This site on the NYN domain-containing protein from Candidatus Lambdaproteobacteria mixes exposed hydrophobic side chains with lysines, glutamates and asparagines, spread over helices and loops. A binder had to cover the greasy surface without burying a polar group that lacked a partner.

Target sequence: MPSVLRIAIFYDGTFFDKISKYFKFYHTRASYINFNGLHEFIRNKIAERYSTDAAYCHVVESHFFRGRFSFAAAKLANALEKDRILDQHLMYAGIQPHYHPMKETAEKAEEKGIDTWLSLEAYDMAVHKGFDLLVLFAGDQDFVPLIRKINSLGTRVMVLGADVEWEDNTGRRNWINTSQALINESCYPIMLNHEVDQRGNRNDSIIDGLFG

The starting design was a 66-residue minibinder with two helices joined by a loop: GRRPTREDFIRAFQEFAESAGRELARLIRENGPLLSPALLKKAALSFLEDRLREFMFDFFRERRRR

Predicted starting complex, target first:
Amino acid sequence: MPSVLRIAIFYDGTFFDKISKYFKFYHTRASYINFNGLHEFIRNKIAERYSTDAAYCHVVESHFFRGRFSFAAAKLANALEKDRILDQHLMYAGIQPHYHPMKETAEKAEEKGIDTWLSLEAYDMAVHKGFDLLVLFAGDQDFVPLIRKINSLGTRVMVLGADVEWEDNTGRRNWINTSQALINESCYPIMLNHEVDQRGNRNDSIIDGLFG
Amino acid sequence: GRRPTREDFIRAFQEFAESAGRELARLIRENGPLLSPALLKKAALSFLEDRLREFMFDFFRERRRR
């Protein structure tokens, strides 16, 4: 029986949200990303990269990190239902949510400290659980120190990102980028939008499974 | 199908703005006293951004299908 590859997945939740919205509102697929389909995609890419079968690639940990509005702010933003739906999708996909309240200053409220929190949790789990591969769904170069620490453990890192630019209906340019510094530090960088566009014919069930 | 005219868009956008404005005003009345000015601003902007994105997507999708 071939060795099982133990995979841990860590999501920068805001980065994921941007990519999922891109596919819904600005891509011909016109659909949000399906978490279970994404896990299948990841398992298949890893199986391909390391010359094994997806049946031997097991997602043993999956963690989603994001800032979140308080109850009253979520009501004002009309986000209560969307938040509950997200929670259900994460739960059914076996993804553990990690929510941080928005940080406030006198001038603004913002998502702060998520990168640091994700990095500490990911490193702590990598040290104690000994994953074969860590998947980082993120694009910010602020994660470079995390990748370097995970590499020093002998754990391989897959960076799952996006690299896309589009013009919205008002003519304004928008983009999602993955830092080159982050790409350079990973053992296996994958740009999700490139995979979808290059493989996205009607006969690729793995790509089709990302949507719906 | 027929592409939307500038007049079609303006009329639809006015209806959207009136509807979204009324809803936002209600949400601020009900929830605003519980929020700092910073959170109120961020939540209100989030509401407007989401509603506008949905409006733009629906308006141009509807017109393309016709």

Nobody measured binding, and all structures and outcomes here came from prediction. Each mutant was built on the best design so far, called the working design, and compared with it.

K42R, in the binder's second helix, tied with the working design in predicted binding. The lysine had rested against target F69, M102, A109 and E110 and hydrogen-bonded to the A109 backbone. Arginine, also long and positive, kept F69, A109 and the hydrogen bond, which may have been enough. K42 stayed.

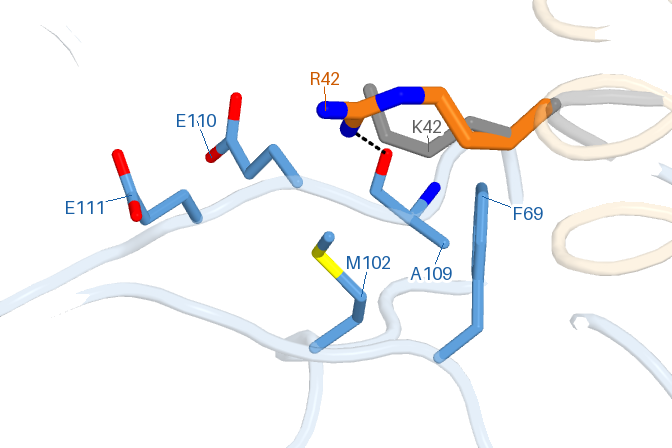
K42R beside target F69, M102, A109 and E110, with the old side chain in gray, the new one in orange and target residues in blue. Dashes in these pictures mark polar contacts in a single prediction; a bond that most other predictions lack is treated as absent in the text.

Predicted binding deteriorated after L40Y, also in the second helix. The leucine had only grazed target L76, and the mutant could not be placed reliably on the target. A bulky, rigid ring may have been too much for this spot. The mutation was dropped.

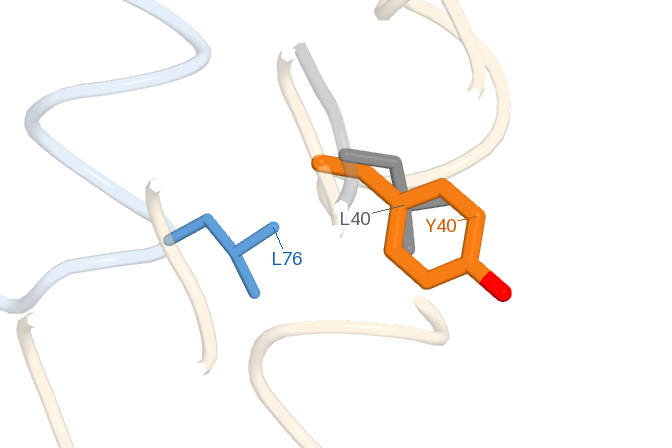
L40Y with target L76.

A44G/F60L, both in the second helix, reduced modelled target engagement. Binder A44 had brushed target L76, while binder F60 had lain against target N169. No dependable complex emerged. Glycine tends to loosen a helix and leucine offers less surface than phenylalanine, so either could have been responsible, and neither was kept.

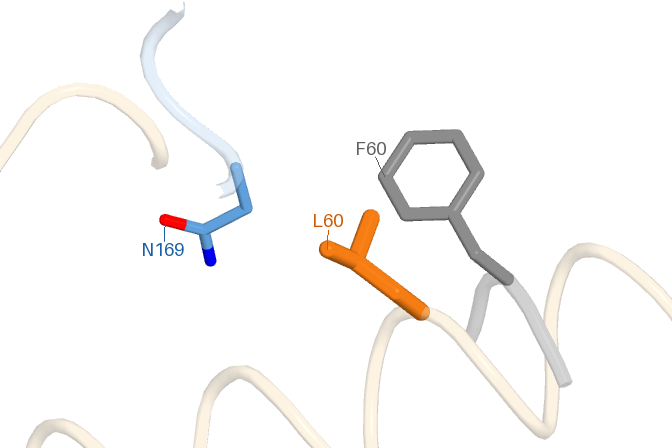
F60L with target N169.

For F55W, in the second helix, predicted affinity improved over the working design. Neither side chain made steady contact with the target, although binder F57 gained a contact with target A30. The larger ring may have altered how the helix sat, but the contacts did not settle the cause. W55 was carried forward.

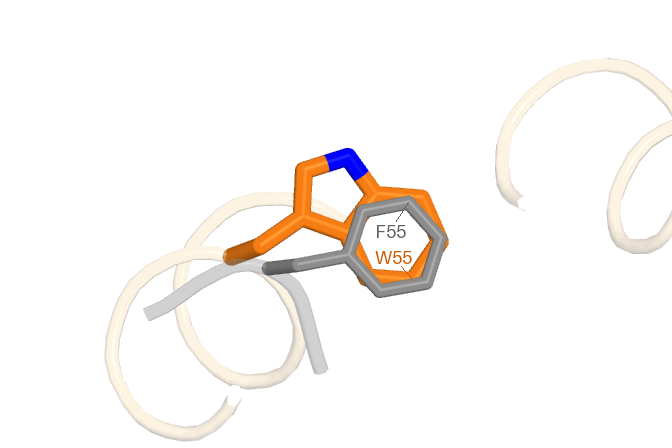
F55W, with no target residue near enough to be drawn.

N31Y, in the first helix, came out level with the working design in the prediction. The asparagine had touched target K75, and the tyrosine reached target A72 as well. Elsewhere, binder I28 lost target L76 and binder A43 lost target F69, which perhaps cancelled the gain. The working design was unchanged.

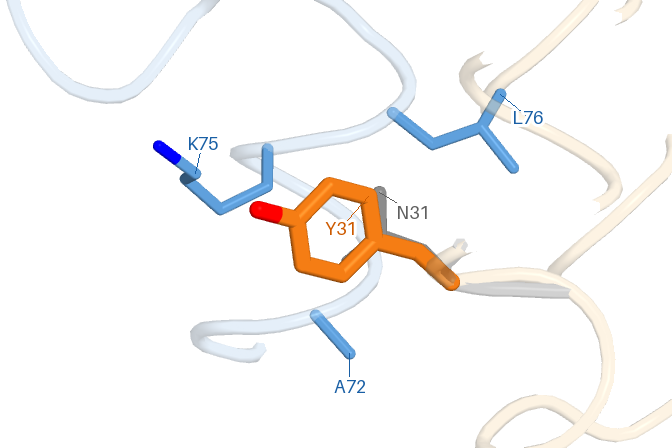
N31Y with target A72, K75 and L76.

Modelled binding deteriorated sharply after E23Y/F57L. Binder E23, in the first helix, had scarcely reached target N78, whereas binder F57, in the second, had nestled against target K24, F25 and A30. The mutant had no trustworthy binding mode. Losing an aromatic ring beside target F25 was a plausible cause, though the new tyrosine could not be excluded. Both mutations were discarded.

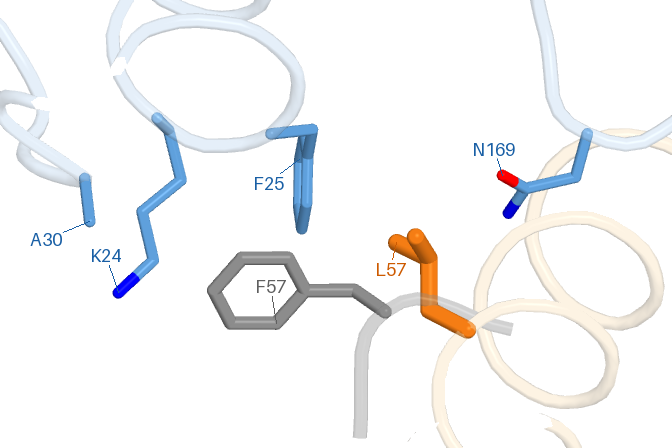
F57L with target K24, F25, A30 and N169.

I28Y/F47M greatly reduced predicted engagement. In the first helix, binder I28 had leaned on target L76, and in the second, binder F47 had covered target A77 and N78. The mutant's position on the target was uncertain. Tyrosine may have crowded L76, or flexible methionine may have replaced a flat ring poorly. The pair was rejected without the effects being separated.

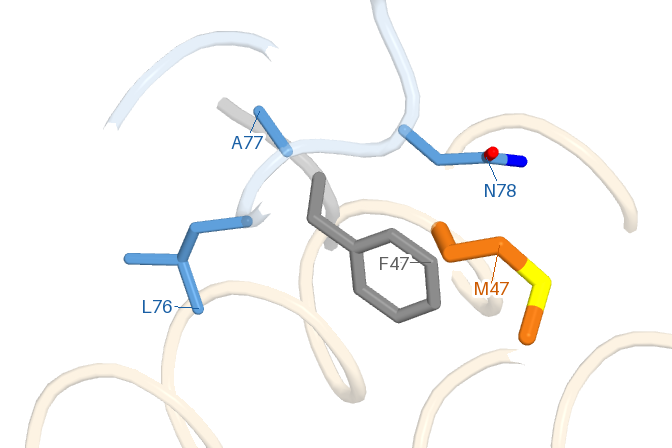
F47M with target L76, A77 and N78.

With G32M, at the end of the first helix, expected affinity fell far below that of the working design. The glycine had made marginal contact with target L76, and no reliable complex was obtained with methionine. There may have been no room for a side chain, or the turn may have needed a backbone shape that glycine adopts easily. G32 stayed.

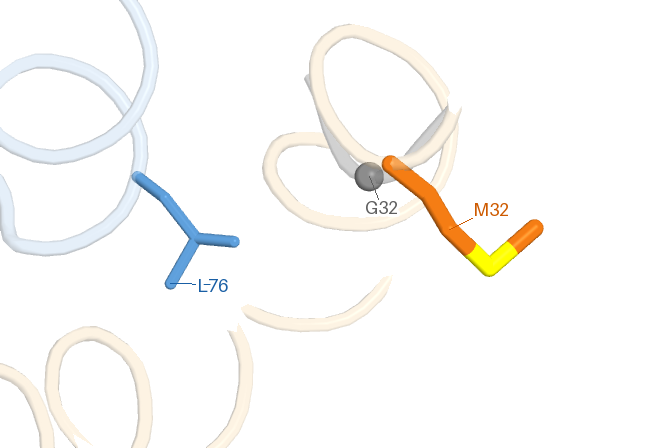
G32M with target L76.

L39M, early in the second helix, had the predicted advantage over the working design. The leucine had contacted target F69, A73 and E104. Methionine held those and extended to target M102 and A109. Its longer, unbranched chain probably followed this largely nonpolar surface more closely. M39 joined W55 in the working design.

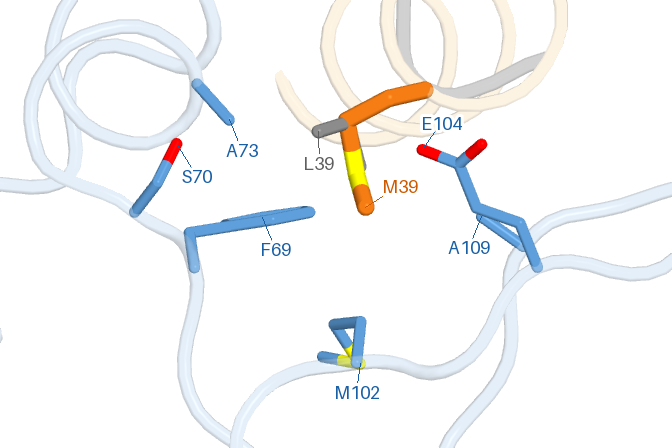
L39M with target F69, A73, M102, E104 and A109.

Predicted binding was much poorer after L35H, in the binder's loop. The leucine had sat against target A72, A73 and L76, and the histidine mutant found no convincing placement. Those nonpolar side chains offer no hydrogen-bond partners, so burying a polar ring among them was probably costly. L35 was retained.

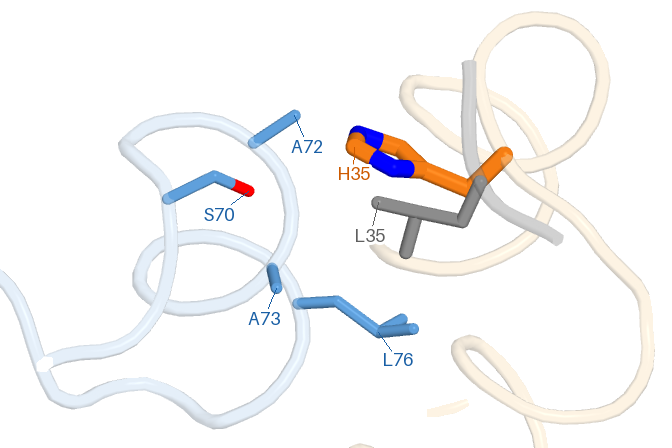
L35H with target S70, A72, A73 and L76.

The effect of N31Y/K42N was a reduction in modelled engagement. Binder Y31 again added target A72 to K75, and the contacts of binder I28 with target L76 and binder A43 with target F69 again disappeared. At binder position 42, the short asparagine kept target F69 but gave up M102 and A109. Since N31Y and K42R had each been neutral, lost reach at 42 was the likelier cause, though K42N was never tested alone. The pair was set aside.

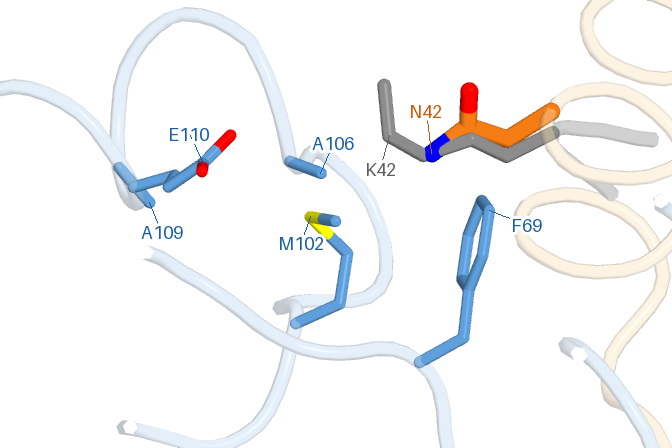
K42N with target F69, M102, A109 and E110.

R53L/R64E, both in the second helix, left predicted affinity about where it was. Binder R53 had touched target F25 while lying near the like charge of target K21. Leucine removed that pairing and contacted target F25 and Y26, and binder D50 gained a salt bridge to K21. Binder position 64 had no lasting target contact before or after. The tidier-looking contacts did not explain the tie, and neither mutation was adopted.

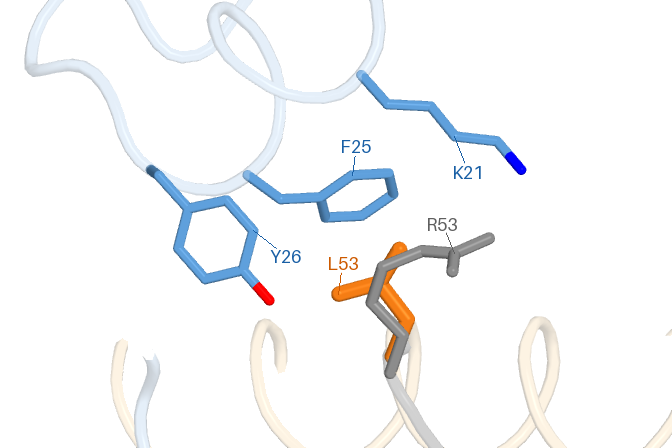
R53L with target K21, F25 and Y26.

L27N/L40V beat the working design in predicted binding. At position 27 in the first helix, asparagine preserved the leucine's contact with target L76 and added a hydrogen bond to that residue's backbone. In the second helix, valine settled against L76, which leucine had only skimmed. A satisfied backbone group and a more compact fit could each have helped. Both mutations were carried forward.

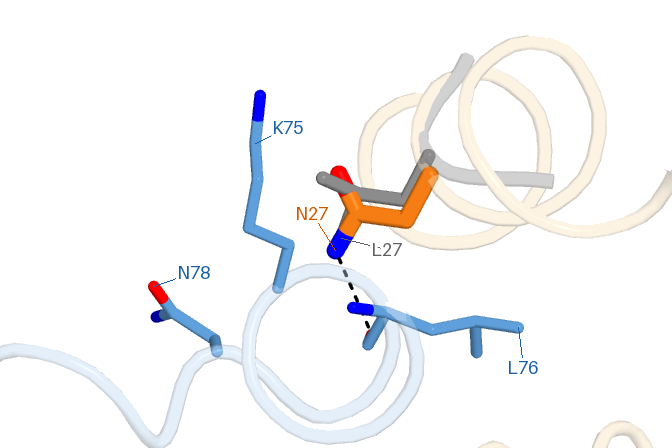
L27N with target K75, L76 and N78.

Computed binding remained comparable after I28V/A44F. In the first helix, the smaller valine still met target L76, and in the second, phenylalanine touched it as lightly as alanine had, suggesting that the ring pointed mostly elsewhere. Binder N27 gained a hydrogen bond to the backbone of target K75, with no net benefit. The pair was not kept.

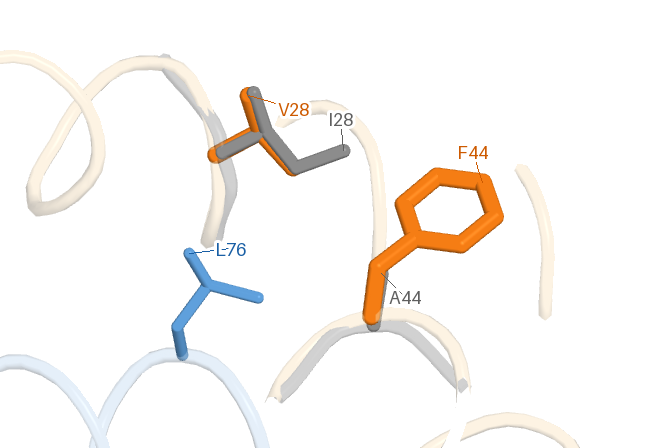
I28V/A44F with target L76.

N31Y, now on a design carrying M39, N27 and V40, improved predicted engagement. As before, the first-helix tyrosine spread over target A72 and K75, where asparagine had met only K75, but this time no contacts were lost elsewhere. The intervening mutations may have let the ring fit without disturbing its neighbors. Y31 was kept.

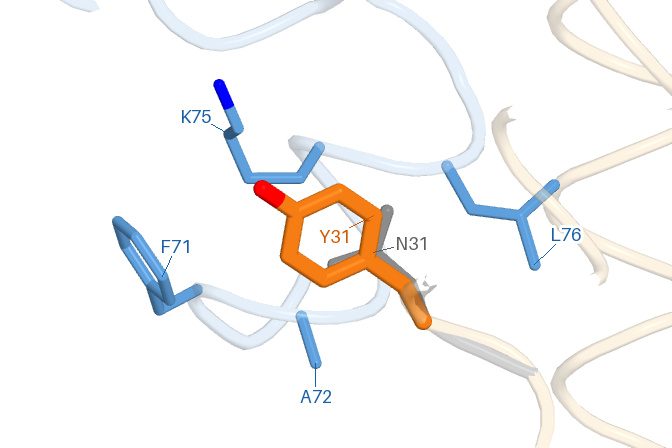
N31Y with target F71, A72, K75 and L76.

The best design overall carried L27N/N31Y/L39M/L40V/F55W. It had a confidently modelled interface and was predicted to bind far better than the starting design.

Final sequence: GRRPTREDFIRAFQEFAESAGRELARNIREYGPLLSPAMVKKAALSFLEDRLREWMFDFFRERRRR

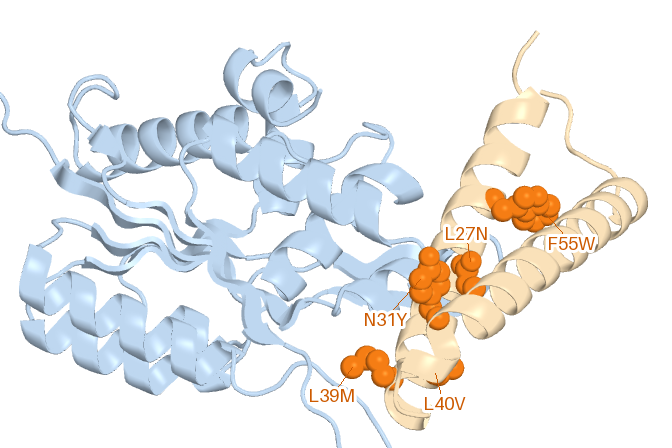
The whole final complex, with the target in pale blue, the binder in pale orange and side chains that differ from the start as orange spheres.

The predictions favored close nonpolar cover of target A72, A73 and L76, with leucine at binder position 35, small or aliphatic residues at 28, 40 and 43, and glycine at 32. Asparagine at binder 27, bonding to the target backbone, was favored together with valine at 40, and tyrosine at 31 helped only in the later background. Toward target F69, M102 and A109, the predictions favored long, flexible side chains: methionine at binder 39 and lysine or arginine at 42.

Further along, the favored design kept phenylalanines at binder 47, 57 and 60, facing target A77, F25 and N169 respectively, although each was replaced only as part of a pair. Tryptophan at 55 helped without steady target contact. Binder S36 hydrogen-bonded to target E104, and binder D50 and E54 formed salt bridges with target K82, but these were never varied. The predictions argued against histidine at binder 35, methionine at 32 and tyrosine at 40 and, less certainly, against tyrosine at 28, a short side chain at 42 or giving up the interface phenylalanines.